Nanobody mutations against a Bacilli helix-turn-helix domain protein

The target was a helix-turn-helix domain protein from Bacilli.

Target sequence: MRNERLISLRNKKGLTQIEAAKQIGISCSMLAMMETGHRTGSYTTLKKVADFYEVSIDDLFDENFFEHQSRRTRENESA

Starting nanobody, numbered sequentially along the chain: QVQLQESGGGLVQPGGSLRLSCAASGTDEPLVILGWYRQAPGKERELVASIAFGGRARYAESVEGRFTISRDNVKNTLYLQMNSLKPEDTAMYYCRDFSHESWGQGTQVTVSS

Backbone model:
């Protein structure tokens, strides 16, 4: 399940992933992985993202994040 | 490399309370989002609660109002206060750091008369 909060924040600014990643100061592949939910991101990465979008780090982990992590513990099946 | 150590499990009567702890070590960087999972025999591991760096918490419906997740960012410790325990809360409880995808070894909670 995608991180809809991250995607929404980027779309409200009218940016592509490439444009947003450049302005945040992270790689485009890292932003893409965070938006697809494949990676959560380190504290340093999340701080940069939160500062760019002018939100708190906690705002990046909404109800959709919790519901996504609740489904069938996919990490146990993959790891 | 993040290491997680759970403690505080035990045997308790229905309606009782327990407080779980999870100590984190092996990193200088703040942990960002942490959670408690549980797994009962024959069931899938399920997310019980999560808490983000600033303290915003989320709960599974089955435990909301009874369980409280908290964290101490200075001690790098995660807690789960479990009140009004029911037999269906019986499970192995695990803490998890979502950023490093690290798990603890688990602590057993048994609710039985």
């Amino acid at each position: 399940m995608r991180n809809e909060r991250l995607i929404s924040l980027r779309n409200k600014k009218g940016l592509t992933q490439i444009e947003a990643a450049k302005q945040i100061g992270i790689s485009c592949s890292m932003l893409a992985m965070m938006e697809t939910g494949h990676r959560t991101g380190s504290y340093t990465t999340l701080k940069k993202v939160a500062d760019f979008y002018e939100v708190s780090i906690d705002d990046l982990f909404d109800e959709n994040f919790f519901e996504h992590q609740s489904r069938r513990t996919r990490e146990n099946e993959s790891a | 490399q993040v290491q997680l150590q759970e403690s505080g499990g035990g045997l308790v009567q229905p309606g009782g309370s327990l407080r779980l702890s999870c100590a984190a070590s092996g990193t200088d960087e703040p942990l960002v989002i942490l959670g408690w999972y549980r797994q009962a025999p024959g069931k899938e591991r399920e997310l019980v609660a999560s808490i983000a760096f600033g303290g915003r918490a989320r709960y599974a419906e089955s435990v909301e109002g009874r369980f409280t997740i908290s964290r101490d960012n200075v001690k790098n410790t995660l807690y789960l206060q479990m009140n009004s325990l029911k037999p269906e809360d019986t499970a192995m409880y695990y803490c998890r750091d979502f950023s490093h995808e690290s798990w603890g070894q688990g602590t057993q909670v048994t609710v039985s008369s």

Every structure and every effect on binding described here came from a prediction model, and none was measured.

The first step combined A52L and R58K in CDR2, and the pair was predicted to be tolerated, with no clear gain. A52 had rested against target D58, and the longer leucine also reached target F66. The nanobody's R58 had lain along target D62, E63 and F66, with a salt bridge to E63, whereas lysine only hydrogen bonded to the E63 backbone. Gains and losses may have cancelled. The starting design remained the parent sequence.

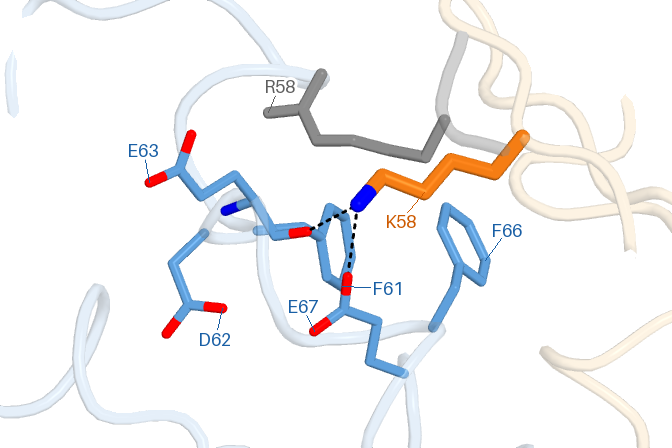
R58K near target F61, D62, E63, F66 and E67, with the old side chain in gray, the new one in orange and target residues in blue. In every panel, a dashed line is a polar contact in that particular model; the description keeps to bonds found in a majority of the models.

R56G in CDR2 with F98L in CDR3 gave a poorer predicted binder. R56 had hydrogen bonded to target D58 and formed a salt bridge with D59, while F98 had lain against target F65 and Q69. Glycine removed a side chain and leucine an aromatic ring, but the model could not place the mutant reliably, leaving the cause open.

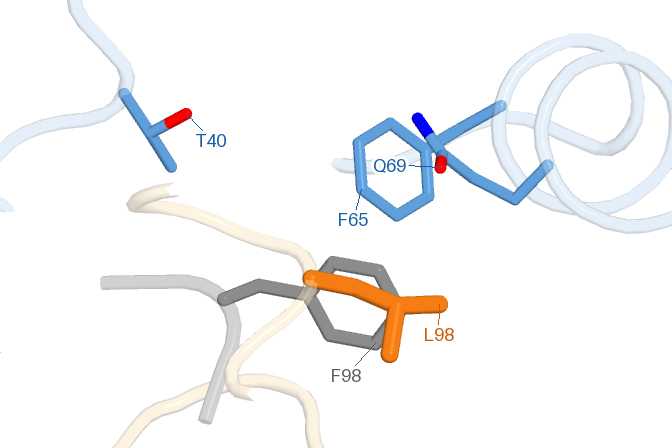
F98L with target T40, F65 and Q69.

P30K in CDR1 together with F98Y ranked lower than the parent. P30 had sat against target Y43. Lysine replaced its rigid ring with a flexible, charged chain, and tyrosine added a hydroxyl near target F65. Either might have disturbed a nonpolar contact, though no dependable pose emerged to show it.

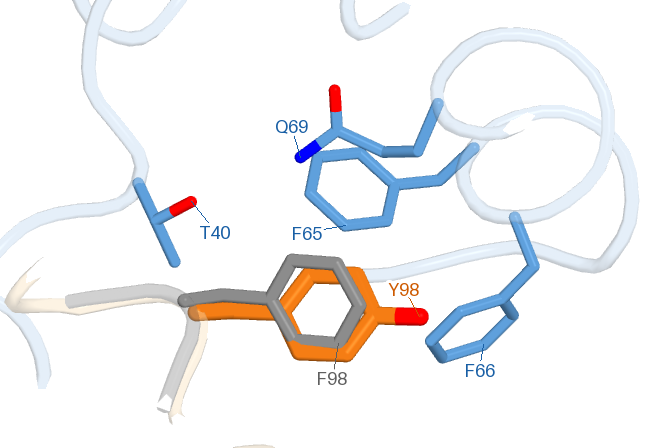
F98Y with target T40, F65, F66 and Q69.

R56S, made alone, was expected to enhance affinity. Serine gave up the salt bridge to target D59, but kept the backbone hydrogen bond to D58 and bonded to that aspartate through its own hydroxyl. A short donor apparently suited D58 in this arrangement of the loop, and the salt bridge was dispensable. This mutant became the parent sequence.

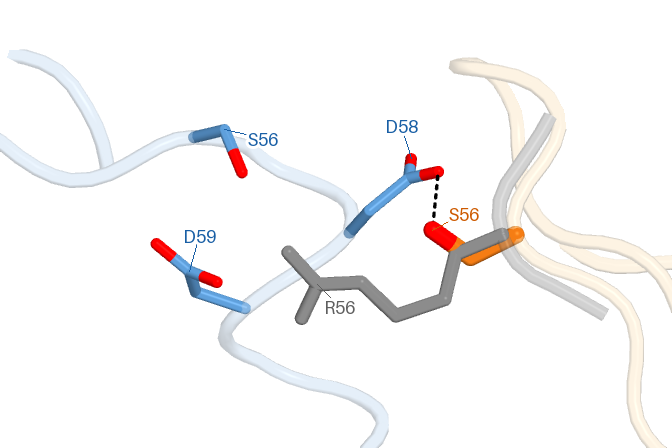
Nanobody R56S beside the target's S56, D58 and D59.

With F53Y in CDR2 and R96N in CDR3, the design ranked about level with the parent. Tyrosine preserved the contact with target Y43 and the backbone hydrogen bond to D58. Asparagine lost R96's hydrogen bond to target Q69, but also removed a positive charge close to target R72, which may have compensated. Neither mutation was kept.

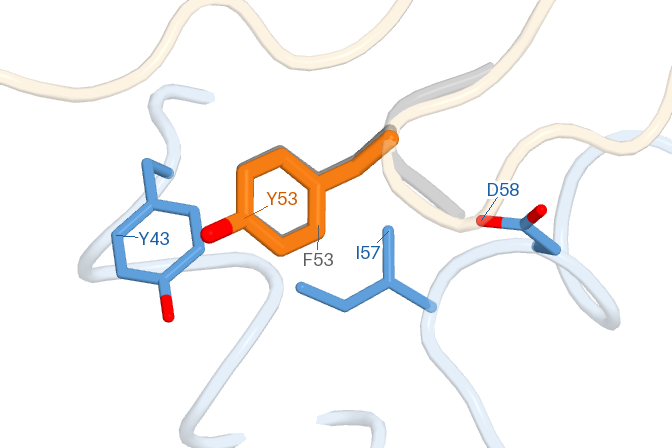
F53Y with target Y43, I57 and D58.

The next step, I33L in CDR1 with R96Y, was predicted to be advantageous. Leucine touched the same target residues as isoleucine, F61 and F65, and tyrosine made no lasting contact. Nanobody F98 shifted from target F65 toward T40. Relief of repulsion near target R72 may have helped, although R96N had offered that without a net gain, so the different branching of leucine could also have mattered. Both mutations were carried forward.

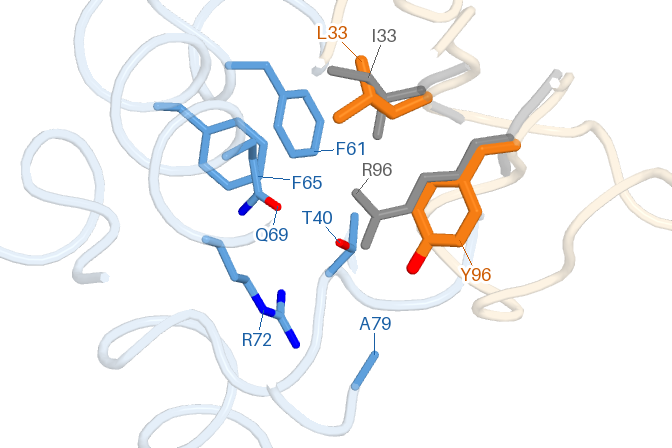
I33L and R96Y with target T40, F61, F65, Q69, R72 and A79.

A52F and G54S in CDR2 produced a better predicted binder. Where alanine had met only target D58, phenylalanine also reached F61 and F66, plausibly filling space between their rings. S54 kept glycine's backbone hydrogen bond to D58 and added one from its hydroxyl, while nanobody G55 and S56 lost theirs. Nearby, L33 gained target F66 and F53 gained target I57. The pair entered the parent sequence, with their separate contributions unknown.

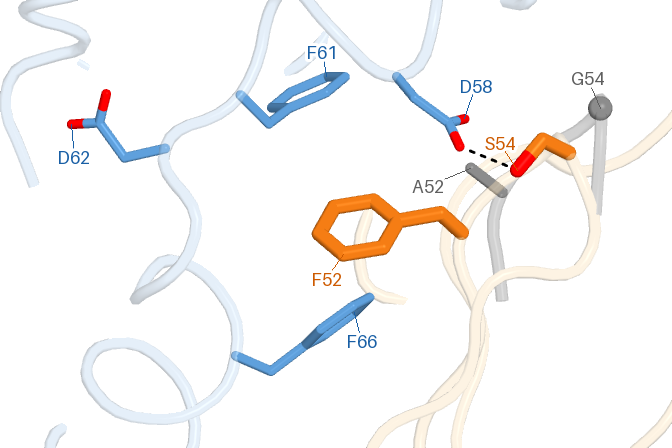
A52F and G54S with target D58, F61, D62 and F66.

L33W in CDR1 plus I51S in CDR2 ranked far lower. Leucine had contacted target F61, F65 and F66, but tryptophan kept only F66 and reached toward Q69, suggesting that it was too bulky for this aromatic cluster. I51 had only grazed F66 and serine made no stable contact, though losing a hydrophobic side chain there might have unsettled the nanobody itself.

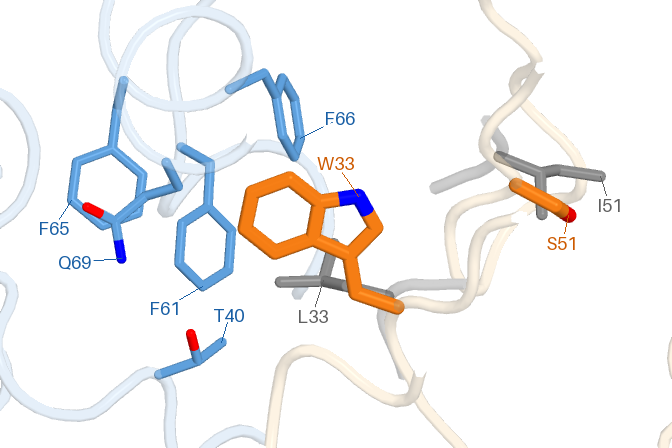
L33W and I51S with target T40, F61, F65, F66 and Q69.

The CDR2 pair F52L and F53W was expected to reduce affinity sharply. Leucine stayed against target D58 but lost the contacts with F61 and F66. Tryptophan retained target Y43 and the backbone bond to D58 while losing I57. Both positions thus gave up hydrophobic contact, a likely reason for the drop.

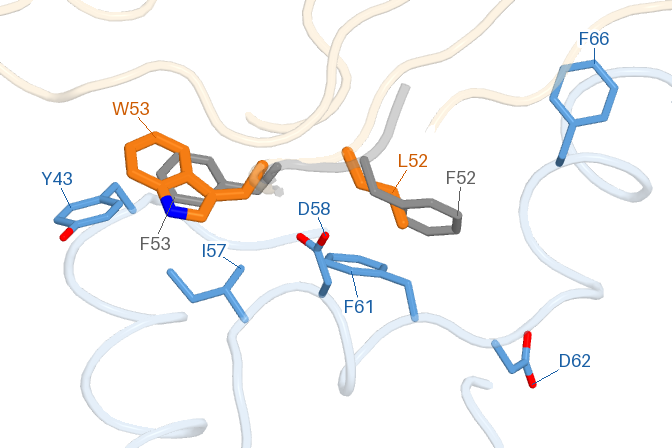
F52L and F53W with target Y43, I57, D58, F61, D62 and F66.

Combining P30E in CDR1 with E101G in CDR3 was predicted to be severely damaging. The mutations removed the proline against target Y43 and a glutamate that had formed a salt bridge with target R72. The resulting complex was too uncertain to show which loss mattered.

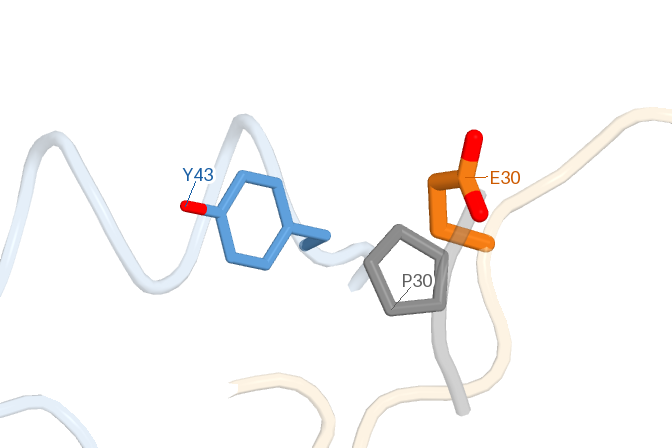
P30E beside target Y43.

F53W with S54A made a much poorer predicted binder. Alanine could not supply the hydroxyl that S54 had offered to target D58, and tryptophan enlarged the ring that had lain against target Y43 and I57. Without a trustworthy pose, these remained only possible explanations.

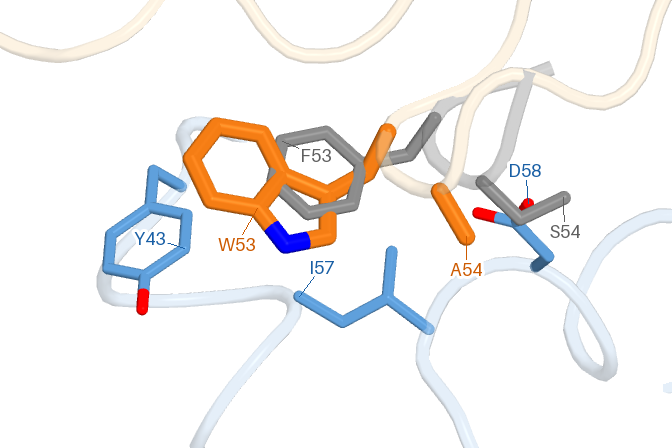
F53W and S54A with target Y43, I57 and D58.

The single CDR3 mutation S99A was predicted to be neutral. Alanine touched T40, in a target loop, just as serine had, so the hydroxyl seemed to contribute little at this stage. The parent sequence kept its serine.

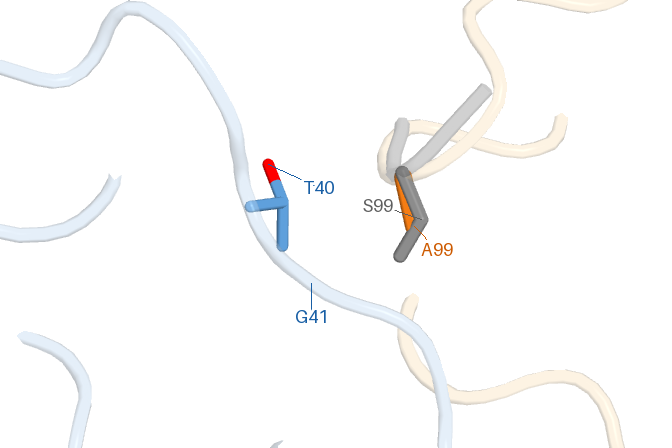
S99A with target T40 and G41.

E29W and P30V in CDR1 ranked far below the parent. Both original residues had leaned on target Y43, and E29 had hydrogen bonded to T44, near the start of a helix, where an acidic side chain is often favorable. The pose shifted, with tryptophan meeting target M30, R39, G41 and S42 and valine's backbone bonding to T40 and G41. Nanobody V32 left target Y43 and L46, and L33 left F61. The new contacts evidently did not replace the old fit.

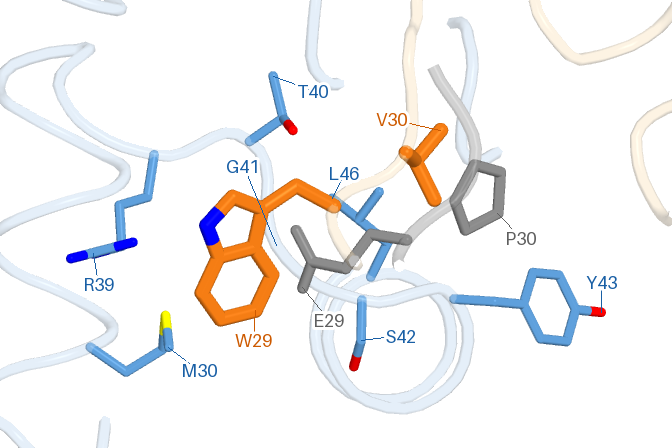
E29W and P30V with target M30, R39, T40, G41, S42, Y43 and L46, the old binder laid onto the new pose.

S56R in CDR2 with S99N in CDR3 was expected to improve affinity. Since the changes at positions 52 and 54, nanobody S56 had only brushed target D58. The restored arginine formed a salt bridge with target E63, rather than with its original partner D59, so its value probably depended on the surrounding loop. Asparagine kept the contact with target T40 and added a hydrogen bond to the G41 backbone. Nanobody R58 also gained a salt bridge with target E67. Both mutations joined the parent sequence.

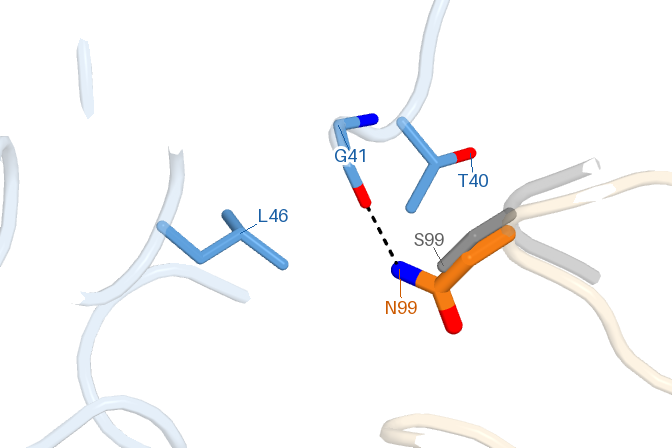
S99N with target T40, G41 and L46.

V32A in CDR1 and Y96R in CDR3 gave a design that ranked lower. Valine had fitted against target Y43 and L46, whereas alanine only skimmed L46. Arginine hydrogen bonded to target T73, which tyrosine had scarcely reached. The lost hydrophobic contact may have outweighed that bond, or the returning positive charge may itself have been unfavorable.

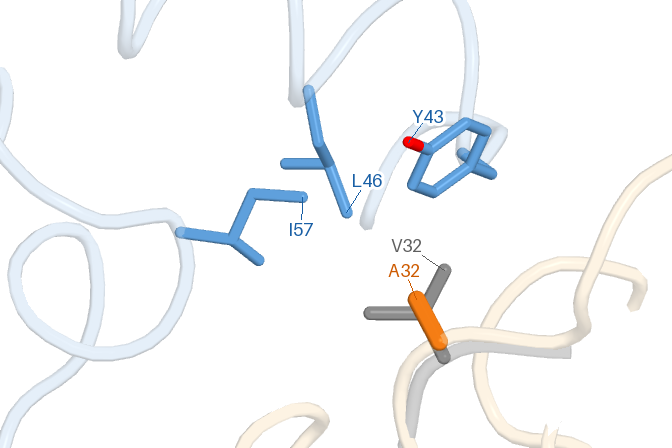
V32A with target Y43, L46 and I57.

L34S in CDR1 with R56Y was predicted to be strongly damaging. Tyrosine lost the salt bridge to target E63 and found no replacement, and nanobody V32 lost target L46. Position 34 was marginal to target F66 before and after. It usually points into a nanobody's core, so serine may have weakened the support for CDR1.

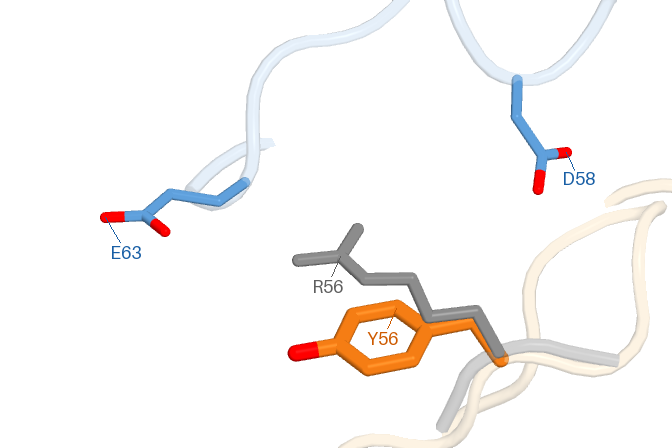
R56Y with target D58 and E63.

F52L paired with S54R was a far poorer predicted binder. Leucine remained near target D58 but traded F66 for F61 and F65, while nanobody L33 lost both F61 and F66. Arginine kept the backbone bond to D58 but not serine's side-chain bond, and formed no salt bridge despite its charge. The fit around target F66 and D58 appeared to suffer.

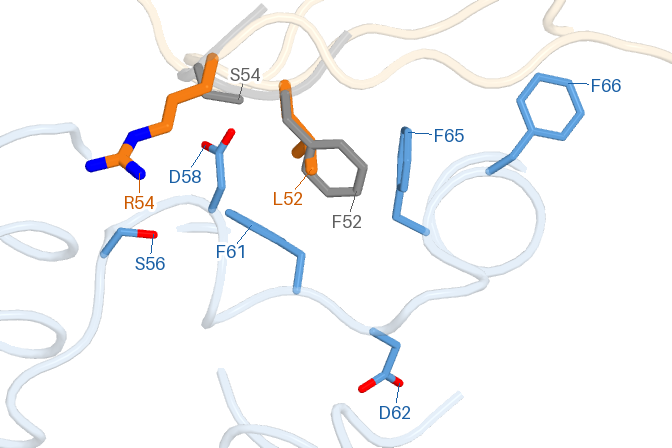
F52L and S54R with the target's S56, D58, F61, D62, F65 and F66.

L33I with N99T was expected to lower affinity substantially. Isoleucine still contacted target F61, F65 and F66, but threonine lost the hydrogen bond to the G41 backbone and barely reached that loop. Nanobody F53 also lost target I57 and its backbone bond to D58. Branching close to the backbone at either position may have displaced the binder, although the contacts did not fully explain so large a drop.

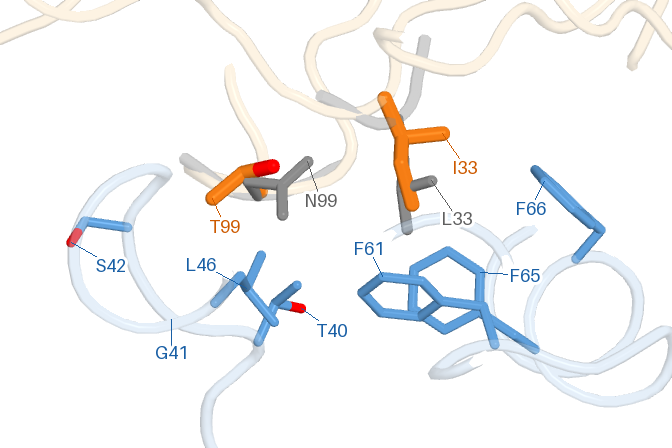
L33I and N99T with target T40, G41, S42, L46, F61, F65 and F66.

The best design was the parent sequence formed by S56R and S99N. It ranked far above the start and had a confidently predicted interface. It carried I33L, A52F, G54S, R96Y and S99N, with position 56 back at its original arginine.

Final sequence: QVQLQESGGGLVQPGGSLRLSCAASGTDEPLVLLGWYRQAPGKERELVASIFFSGRARYAESVEGRFTISRDNVKNTLYLQMNSLKPEDTAMYYCYDFNHESWGQGTQVTVSS

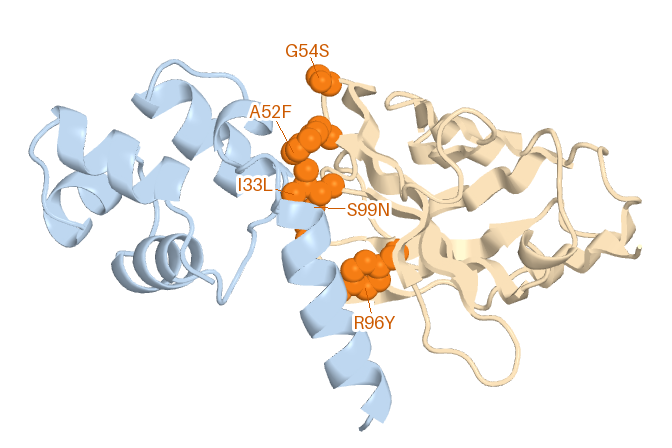
The final complex, with the target in pale blue, the nanobody in pale orange and the side chains that differ from the start as orange spheres.

The predictions favored well-fitted hydrophobic side chains against target F61, F65 and F66, supplied by nanobody L33, F52 and F98, with framework L47 also meeting F66. Around target Y43, L46 and I57, they favored keeping P30, V32 and F53, although tyrosine was tolerated at 53. Polar contacts bordered these patches: E29 bonded to target T44, the small donor S54 to target D58, and N99 to the target G41 backbone. Nanobody R56 and R58 paired with the acidic target residues E63 and E67, while framework E44 and R45 paired with target R74 and E77. An uncharged residue appeared preferable at 96.

The predictions disfavored designs with tryptophan at 29, 33 or 53, a replacement for P30 or F98, or a smaller side chain in place of V32 or F52. Designs that lost S54's hydroxyl or restored isoleucine at 33 also ranked lower. Each of those mutations came with a partner, so these cautions apply most firmly to the combinations tried.